Engineer: The target is thioredoxin from the Bacteroidota/Chlorobiota group. Its site is a patch of loops and adjoining helices, faced by two helices of an 82-residue minibinder.

Target sequence: MGKAIEINDSNFDQIIAGDQPVMIDFWADWCGPCKIIAPAVEELAADFEGKAIVGKLDVQNNSQIPHRFGIRNIPTLLIFKNGQVIDKQVGVAPKAILAQKLNAAMEESVK

Starting binder: SAKIARAHELLRLFIKYARELVAAGDHRELRRPLRSFLRSARKLGLYREVMGGEESEQNPEISPEYRALQRELRRMVRRYLQ

Modelled complex:
């Protein structure tokens, strides 16, 4: 049902410019831990539909955004609000931890 | 060049991941990721740039750090992919 959106070098700026928080999962096919967290990321996309944008970016096919944000490990998840990185997860984390980060990002925008 | 910079970034990410597998004692887990990385590099037209070789050793655009990463990748290919 819910589906993480594909984010790439060309649509990144448009996606983070919106009103909602954005979580981006940086991944590659050769990365075993990236595959481990993929189901949780898809579930979060469904859970937060209409509240936050959850997407994924393939670092093999997109080099500009990973370079801009200094992605040196995968998986890495960045959370954006108002065009700025407000939180970061390096490595595997439980779905509940990722959900907490998204909920915190939603609360921060209330001000 | 843009191709060289792109290949360098991808190689840096992959080698870091591979080193972590080795450090964790998961050497046997390198074959599949290595194949996948090389397949993707070929698809992107970056295979020569990530593998390097004799021409790469003579190219002044390629840093010593990048050459070291290329050599490391070539050693892995030789050891795990035959």
């Amino acid at each position: 049902m819910g589906k993480a959106i594909e984010i790439n070098d060309s649509n990144f700026d448009q996606i983070i410019a919106g009103d909602q928080p954005v979580m981006i999962d940086f991944w590659a096919d050769w990365c075993g831990p990236c595959k481990i967290i993929a189901p949780a990321v898809e579930e979060l996309a469904a859970d937060f539909e209409g509240k936050a944008i959850v997407g994924k970016l393939d670092v093999q096919n997109n080099s500009q955004i990973p370079h801009r944000f200094g992605i040196r490990n995968i998986p890495t998840l960045l959370i954006f609000k108002n065009g700025q990185v407000i939180d970061k997860q390096v490595g595997v984390a439980p779905k509940a931890i990722l959900a907490q980060k998204l909920n915190a990002a939603m609360e921060e925008s209330v001000k | 060049s843009a191709k060289i910079a792109r290949a360098h970034e991808l190689l840096r990410l992959f080698i870091k991941y591979a080193r972590e597998l080795v450090a964790a004692g998961d050497h046997r887990e390198l074959r599949r990721p290595l194949r996948s990385f090389l397949r993707s590099a070929r698809k992107l037209g970056l295979y020569r740039e990530v593998m390097g070789g004799e021409e790469s050793e003579q190219n002044p655009e390629i840093s010593p750090e990048y050459r070291a990463l290329q050599r490391e990748l070539r050693r892995m290919v030789r050891r795990y992919l035959q």

Analyst: All structures and outcomes here are computed predictions, not measurements. Each round is compared with the incumbent, the best design so far, and only improvements carry forward.

Engineer: In the binder's first helix, Lys16 rests on target Asn73, while Tyr17 meets target Trp30, Cys31 and Pro33 and hydrogen-bonds to the Gly32 backbone. Does Lys16Trp with Tyr17Gln compromise binding?

Analyst: Yes, the pair is predicted to compromise it. The binder has no reliable placement, so its new contacts are unknown. Losing the tyrosine ring is a plausible cause, but neither swap can be blamed alone.

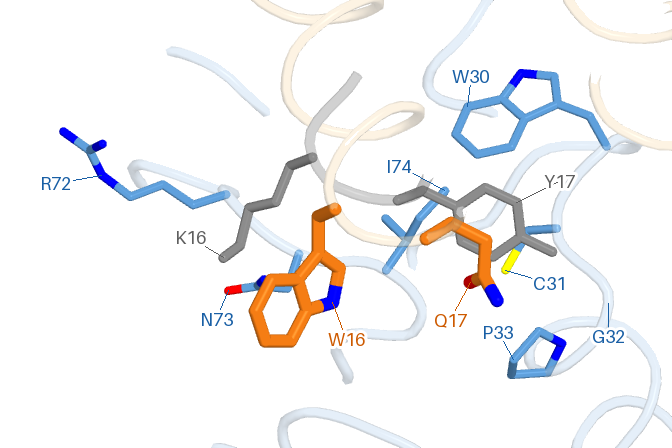
Lys16Trp and Tyr17Gln near target Trp30, Cys31, Gly32, Pro33 and Asn73, with old side chains gray, new ones orange and target residues blue. Each close-up shows one of several predicted models, with close polar atoms joined by dashes; a bond that most other predictions lack is treated as absent in the text.

Engineer: Binder Arg12, in the first helix, sits near another positive charge, target Arg72. Does Arg12Glu reduce affinity?

Analyst: No, predicted affinity seems steady. Glutamate forms a salt bridge with Arg72, but perhaps competition from water leaves that pairing worth little. The starting design stays.

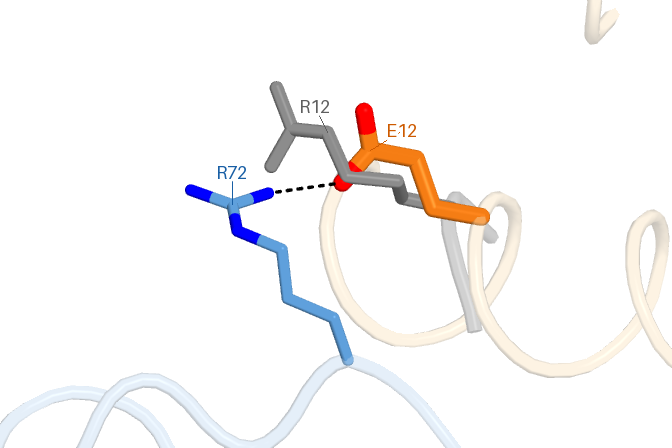
Arg12Glu beside target Arg72.

Engineer: The binder's own Pro33, in its second helix, lies against target Trp30. Is Pro33Leu likely to make it stickier?

Analyst: No, it is predicted to be far less sticky. No dependable bound arrangement emerges. Leucine may be too bulky for the space beside the tryptophan.

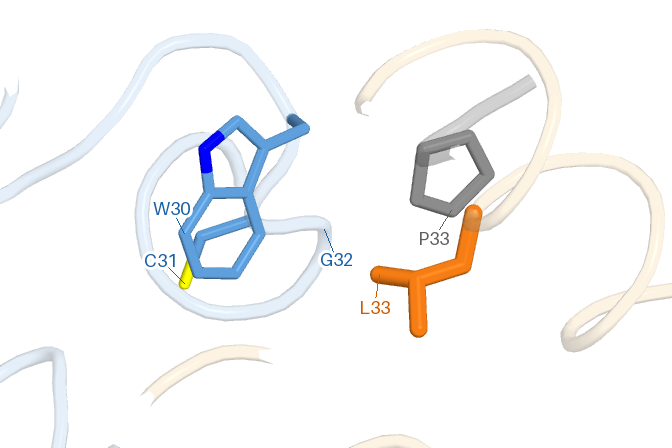
Binder Pro33Leu near target Trp30, Cys31 and Gly32.

Engineer: Glu9, in the binder's first helix, hydrogen-bonds to target His67. Suppose someone swapped in Glu9Phe. Would that be an upgrade?

Analyst: Yes, a large predicted upgrade, and it becomes the incumbent. Phenylalanine lies against both Pro66 and His67 of the target. Covering their rings with a broad nonpolar face probably offers more than the hydrogen bond does.

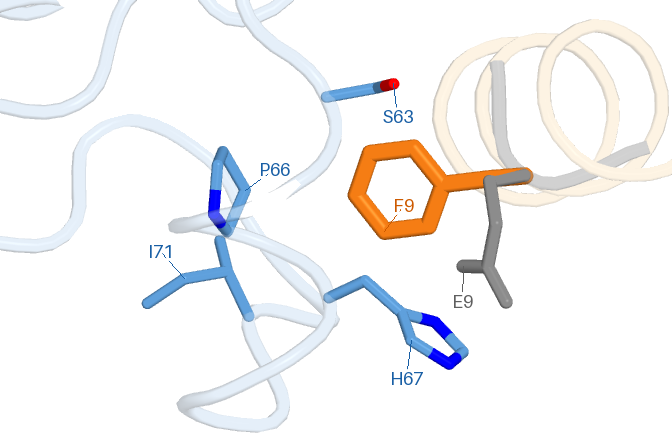
Glu9Phe with target Ser63, Pro66, His67 and Ile71.

Engineer: Binder Phe37, in the second helix, touches target Trp30. Where does Phe37Pro land relative to the incumbent?

Analyst: Far below it in the predictions. Proline still touches Trp30, but binder Tyr17 loses its hold on target Gly32 and Pro33. Proline lacks the backbone hydrogen that a helix uses for bonding, so here it may distort the helix and shift the interface.

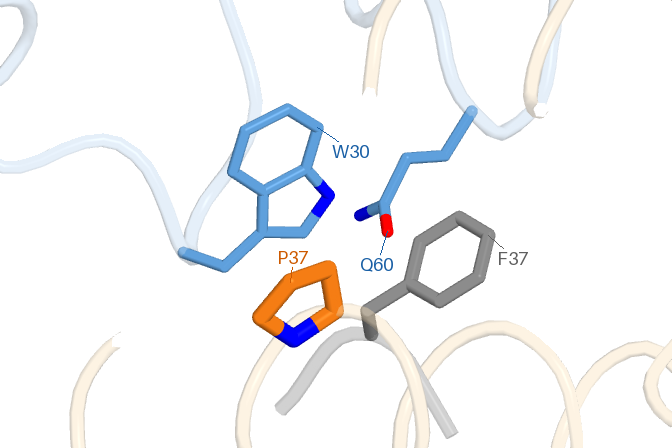
Phe37Pro near target Trp30 and Gln60.

Engineer: Arg6, early in the binder's first helix, hydrogen-bonds to the backbone of target Gln60. Does Arg6Gly compromise binding?

Analyst: No, modelled binding matches the incumbent, which stays. Glycine only grazes target Ser63. Binder Phe37 and Ser40 settle against Gln60, although Ser40 loses its hydrogen bond there. The arginine's bond appears dispensable.

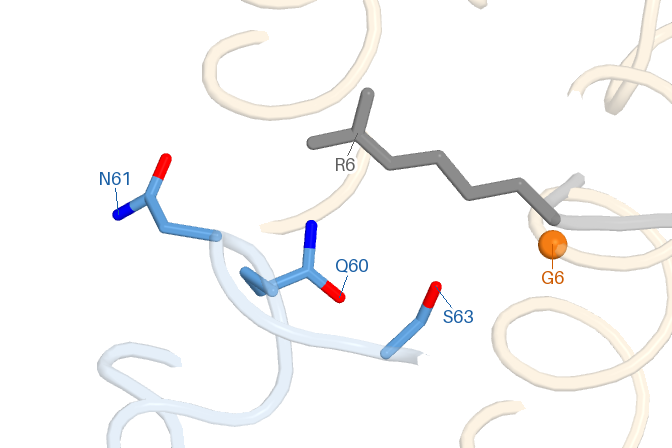
Arg6Gly with target Gln60, Asn61 and Ser63.

Engineer: Binder Glu20, in the first helix, just brushes target Asn73, and binder Phe37 leans on target Trp30. Does Glu20Asp with Phe37Ser reduce affinity?

Analyst: No, computed affinity seems steady, and neither swap is kept. Aspartate still brushes Asn73, and serine still meets Trp30. The ring at 37 looks optional, which supports a backbone explanation for the proline result.

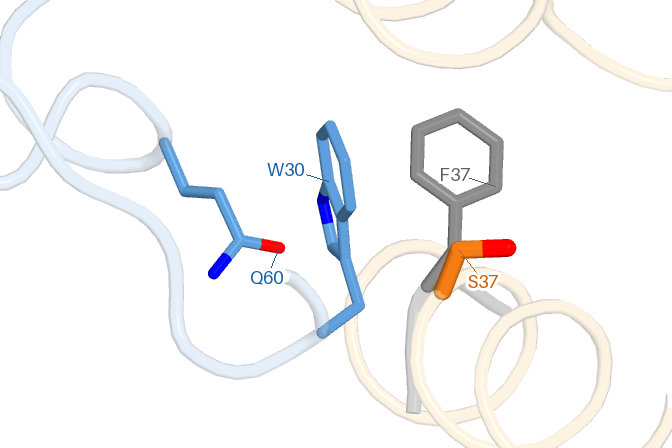
Phe37Ser beside target Trp30 and Gln60.

Engineer: Leu10, in the binder's first helix, nestles against target Val59 and Gln60. Is Leu10Lys likely to make the binder stickier?

Analyst: No, it is expected to be less sticky. Lysine hydrogen-bonds to both residues' backbones and to target Ser63. Those bonds probably fail to repay the lost nonpolar contact and the cost of drawing a charge out of water.

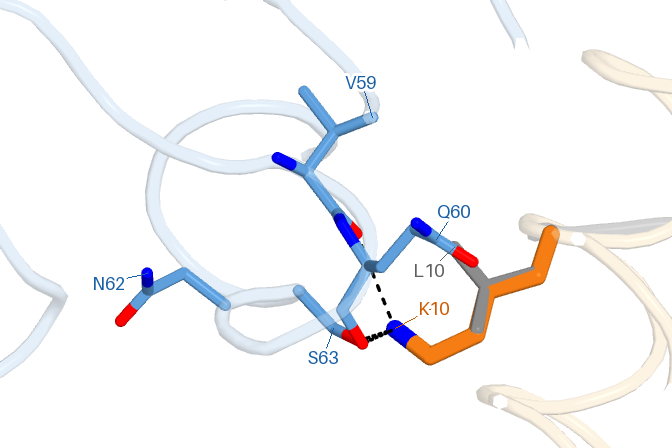
Leu10Lys with target Val59, Gln60, Asn62 and Ser63.

Engineer: One turn along, binder Leu13 touches target Trp30, Val59, Arg72 and Asn73. Would swapping in Leu13Trp be an upgrade?

Analyst: No, a large predicted downgrade. The binder cannot be placed with confidence. Leucine sits where several target loops meet, and that hollow is probably too tight for tryptophan's double ring.

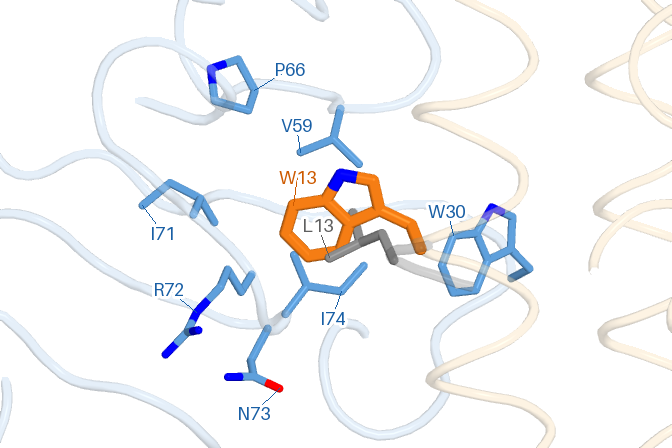
Leu13Trp among target Trp30, Val59, Ile71, Arg72, Asn73 and Ile74.

Engineer: The incumbent's Phe9 covers target Pro66 and His67. Where does the Phe9Arg variant land?

Analyst: Below the incumbent, by prediction. Arginine keeps the His67 contact but loses Pro66, and binder Arg12 comes near the like charge of target Arg72. Both charged residues tried at 9 miss Pro66, suggesting that nonpolar cover for this proline matters.

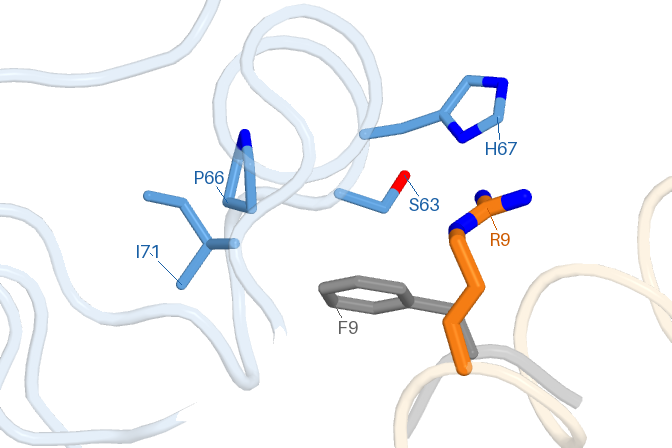
Phe9Arg near target Ser63, Pro66, His67 and Ile71.

Engineer: Binder Glu20 makes only glancing contact with target Asn73. Does Glu20Met compromise binding?

Analyst: No, it is predicted to match the incumbent and is set aside. Methionine finds no lasting partner, while binder Lys16 gains a hydrogen bond to Asn73. Position 20 seems too peripheral for its chemistry to count for much.

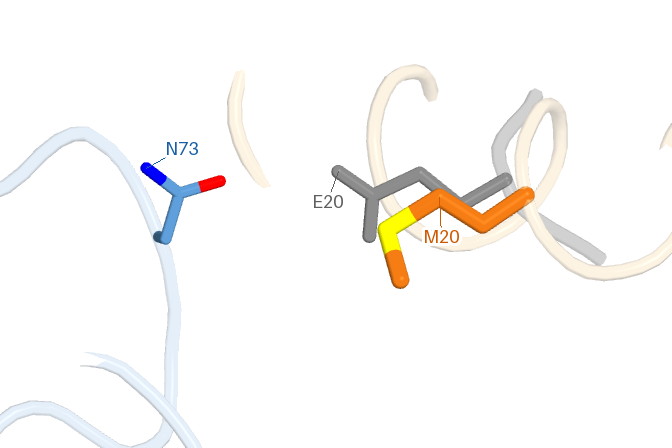
Glu20Met beside target Asn73.

Engineer: Binder Leu13 bridges target Trp30, Val59, Arg72 and Asn73. Does Leu13Val reduce affinity?

Analyst: Yes, modelled affinity seems to decrease. Valine keeps Trp30 and Arg72 and picks up target Ile74, but loses Val59 and Asn73. It is nonpolar like leucine, yet apparently too short to span the hollow.

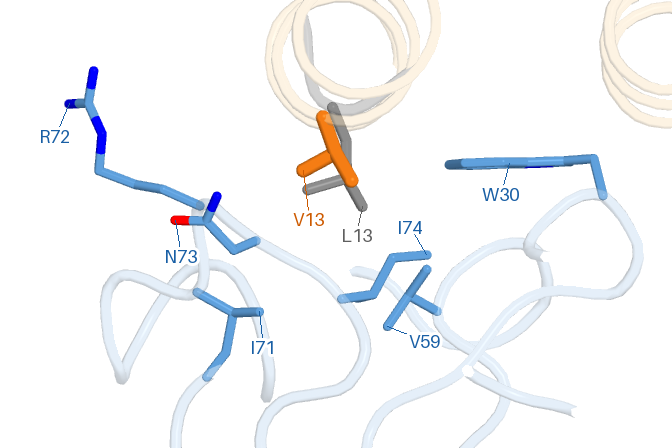
Leu13Val among target Trp30, Val59, Arg72, Asn73 and Ile74.

Engineer: Binder Lys16 lies against target Asn73, and Leu44, in the second helix, against target Gln60. Is Lys16Asn with Leu44Tyr likely to make the binder stickier?

Analyst: Yes, it is predicted to be far stickier, and both swaps join the incumbent. Asparagine hydrogen-bonds to the backbone of target Arg72, while tyrosine spreads across target Gln60 and Asn61. The new bond, the removal of a positive charge near Arg72 and the wider contact could each help, but the two swaps' shares cannot be separated.

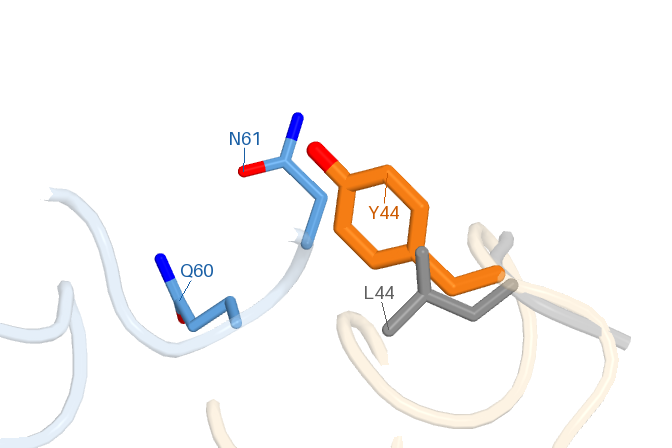
Leu44Tyr with target Gln60 and Asn61.

Engineer: In this incumbent, binder Pro33 only skims target Trp30. Suppose someone swapped in Pro33Ala. Would that be an upgrade?

Analyst: Yes, a predicted upgrade, and it carries forward. Alanine also only skims Trp30, but binder Arg32 and Ser36 gain hydrogen bonds to that residue's backbone, while binder Glu20 loses one to target Asn73. Alanine may let the helix settle into a better position without the bulk of leucine.

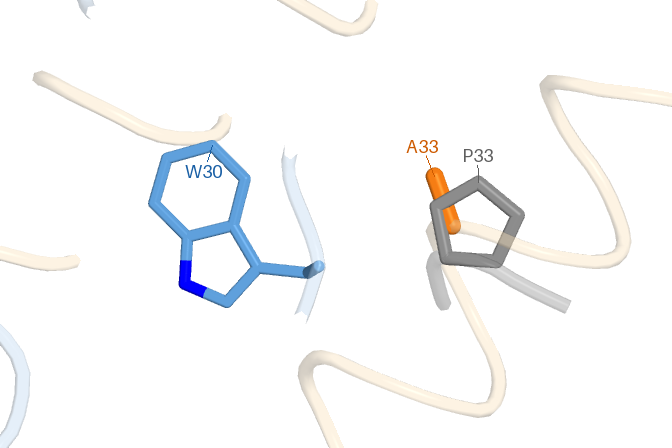
Binder Pro33Ala beside target Trp30.

Engineer: Binder Tyr44 rests across target Gln60 and Asn61. Where does Tyr44Arg land relative to the incumbent?

Analyst: On par in the predictions, so tyrosine stays. Arginine lies along Gln60 and hydrogen-bonds to its backbone and to Asn61. Binder Arg6 also bonds to the Gln60 backbone, while binder Ser36 loses its bond to target Trp30. This polar patch seems to accept either long side chain.

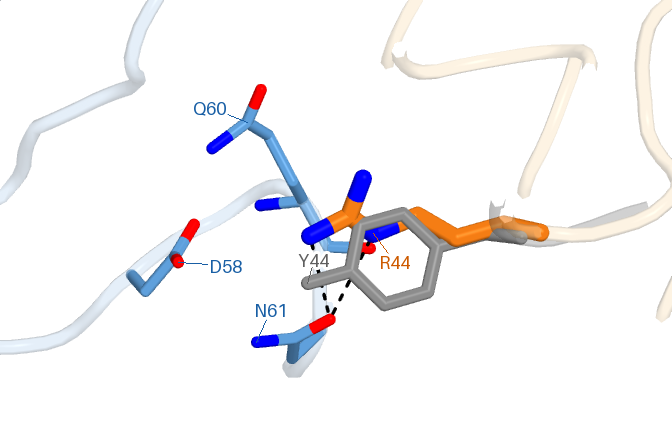
Tyr44Arg near target Asp58, Gln60 and Asn61.

Engineer: Binder Tyr17 covers target Trp30, Cys31 and Pro33 and bonds to the Gly32 backbone. Does Tyr17Ile compromise binding?

Analyst: Yes, predicted binding suffers. Isoleucine touches target Trp30, Cys31 and Ile74 but misses Gly32 and Pro33. Other contacts slip too, including binder Phe9 on target His67. Tyrosine's reach and hydroxyl probably help seat the whole helix, which would also fit the earlier pair containing Tyr17Gln.

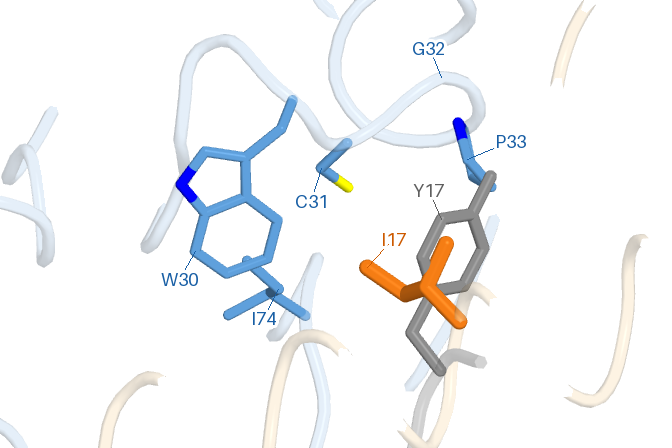
Tyr17Ile with target Trp30, Cys31, Gly32, Pro33 and Ile74.

Engineer: Binder Arg6 now leans on target Ser63. Does Arg6Asn reduce affinity?

Analyst: No, expected affinity holds steady, and arginine remains. Asparagine keeps the Ser63 contact and adds a hydrogen bond to it. Since glycine is also tolerated, this position probably contributes little.

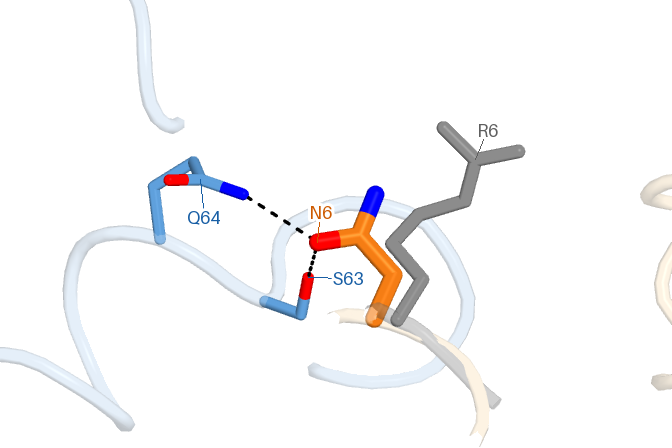
Arg6Asn beside target Ser63 and Gln64.

Engineer: Binder Leu13 now contacts target Trp30, Val59, Ile71, Arg72 and Asn73. Is Leu13Glu likely to make the binder stickier?

Analyst: No, it is predicted to be much less sticky. Glutamate touches Arg72 and bonds to the Asn73 backbone, but gives up Trp30, Val59 and Ile71. Binder Asn16 also loses its bond to Arg72. A charge is probably a poor fit for this largely nonpolar hollow.

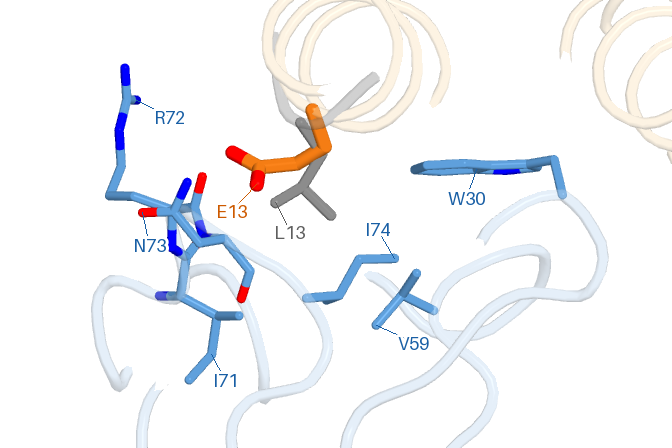
Leu13Glu among target Trp30, Val59, Ile71, Arg72 and Asn73.

Engineer: Which design ranks highest overall?

Analyst: The one carrying Glu9Phe, Lys16Asn, Pro33Ala and Leu44Tyr. Its predicted binding is far better than the start's, and its interface is modelled with confidence.

Final binder: SAKIARAHFLLRLFINYARELVAAGDHRELRRALRSFLRSARKYGLYREVMGGEESEQNPEISPEYRALQRELRRMVRRYLQ

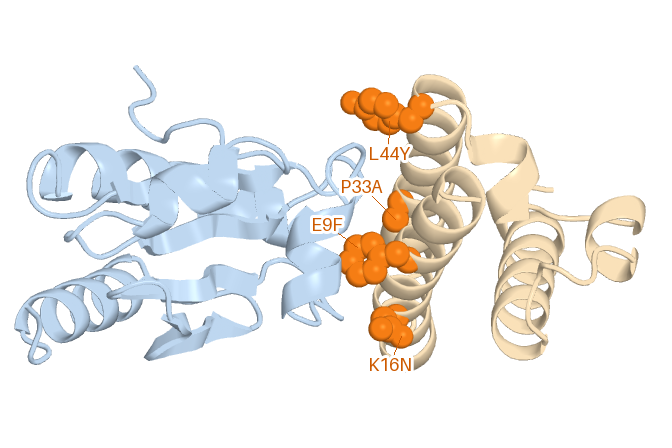
The whole final complex, with the target pale blue, the binder pale orange and the side chains that differ from the start as orange spheres.

Engineer: What does this target want from a binder?

Analyst: The predictions favor a well-fitted, largely nonpolar face on the first helix. That means an aromatic ring at 9 over target Pro66 and His67, leucine at 10 against target Val59 and Gln60, and leucine at 13 between target Trp30, Val59 and the Ile71 loop. Tyrosine at 17 combines contact around target Trp30 with a bond to the Gly32 backbone.

On the second helix, they favor a small, helix-friendly alanine at 33, with its neighbors bonding to the target's Trp30 backbone. Binder Asn16 and Tyr44 are favored as a pair, and arginine serves about equally at 44. Binder positions 6, 12 and 20 tolerate the swaps tried.

They disfavor charged residues at binder positions 9, 10 and 13, a bulkier or shorter side chain at 13, isoleucine at 17, leucine at 33 and proline at 37. An added salt bridge or hydrogen bond does not by itself promise better predicted binding, especially when it displaces close nonpolar contact.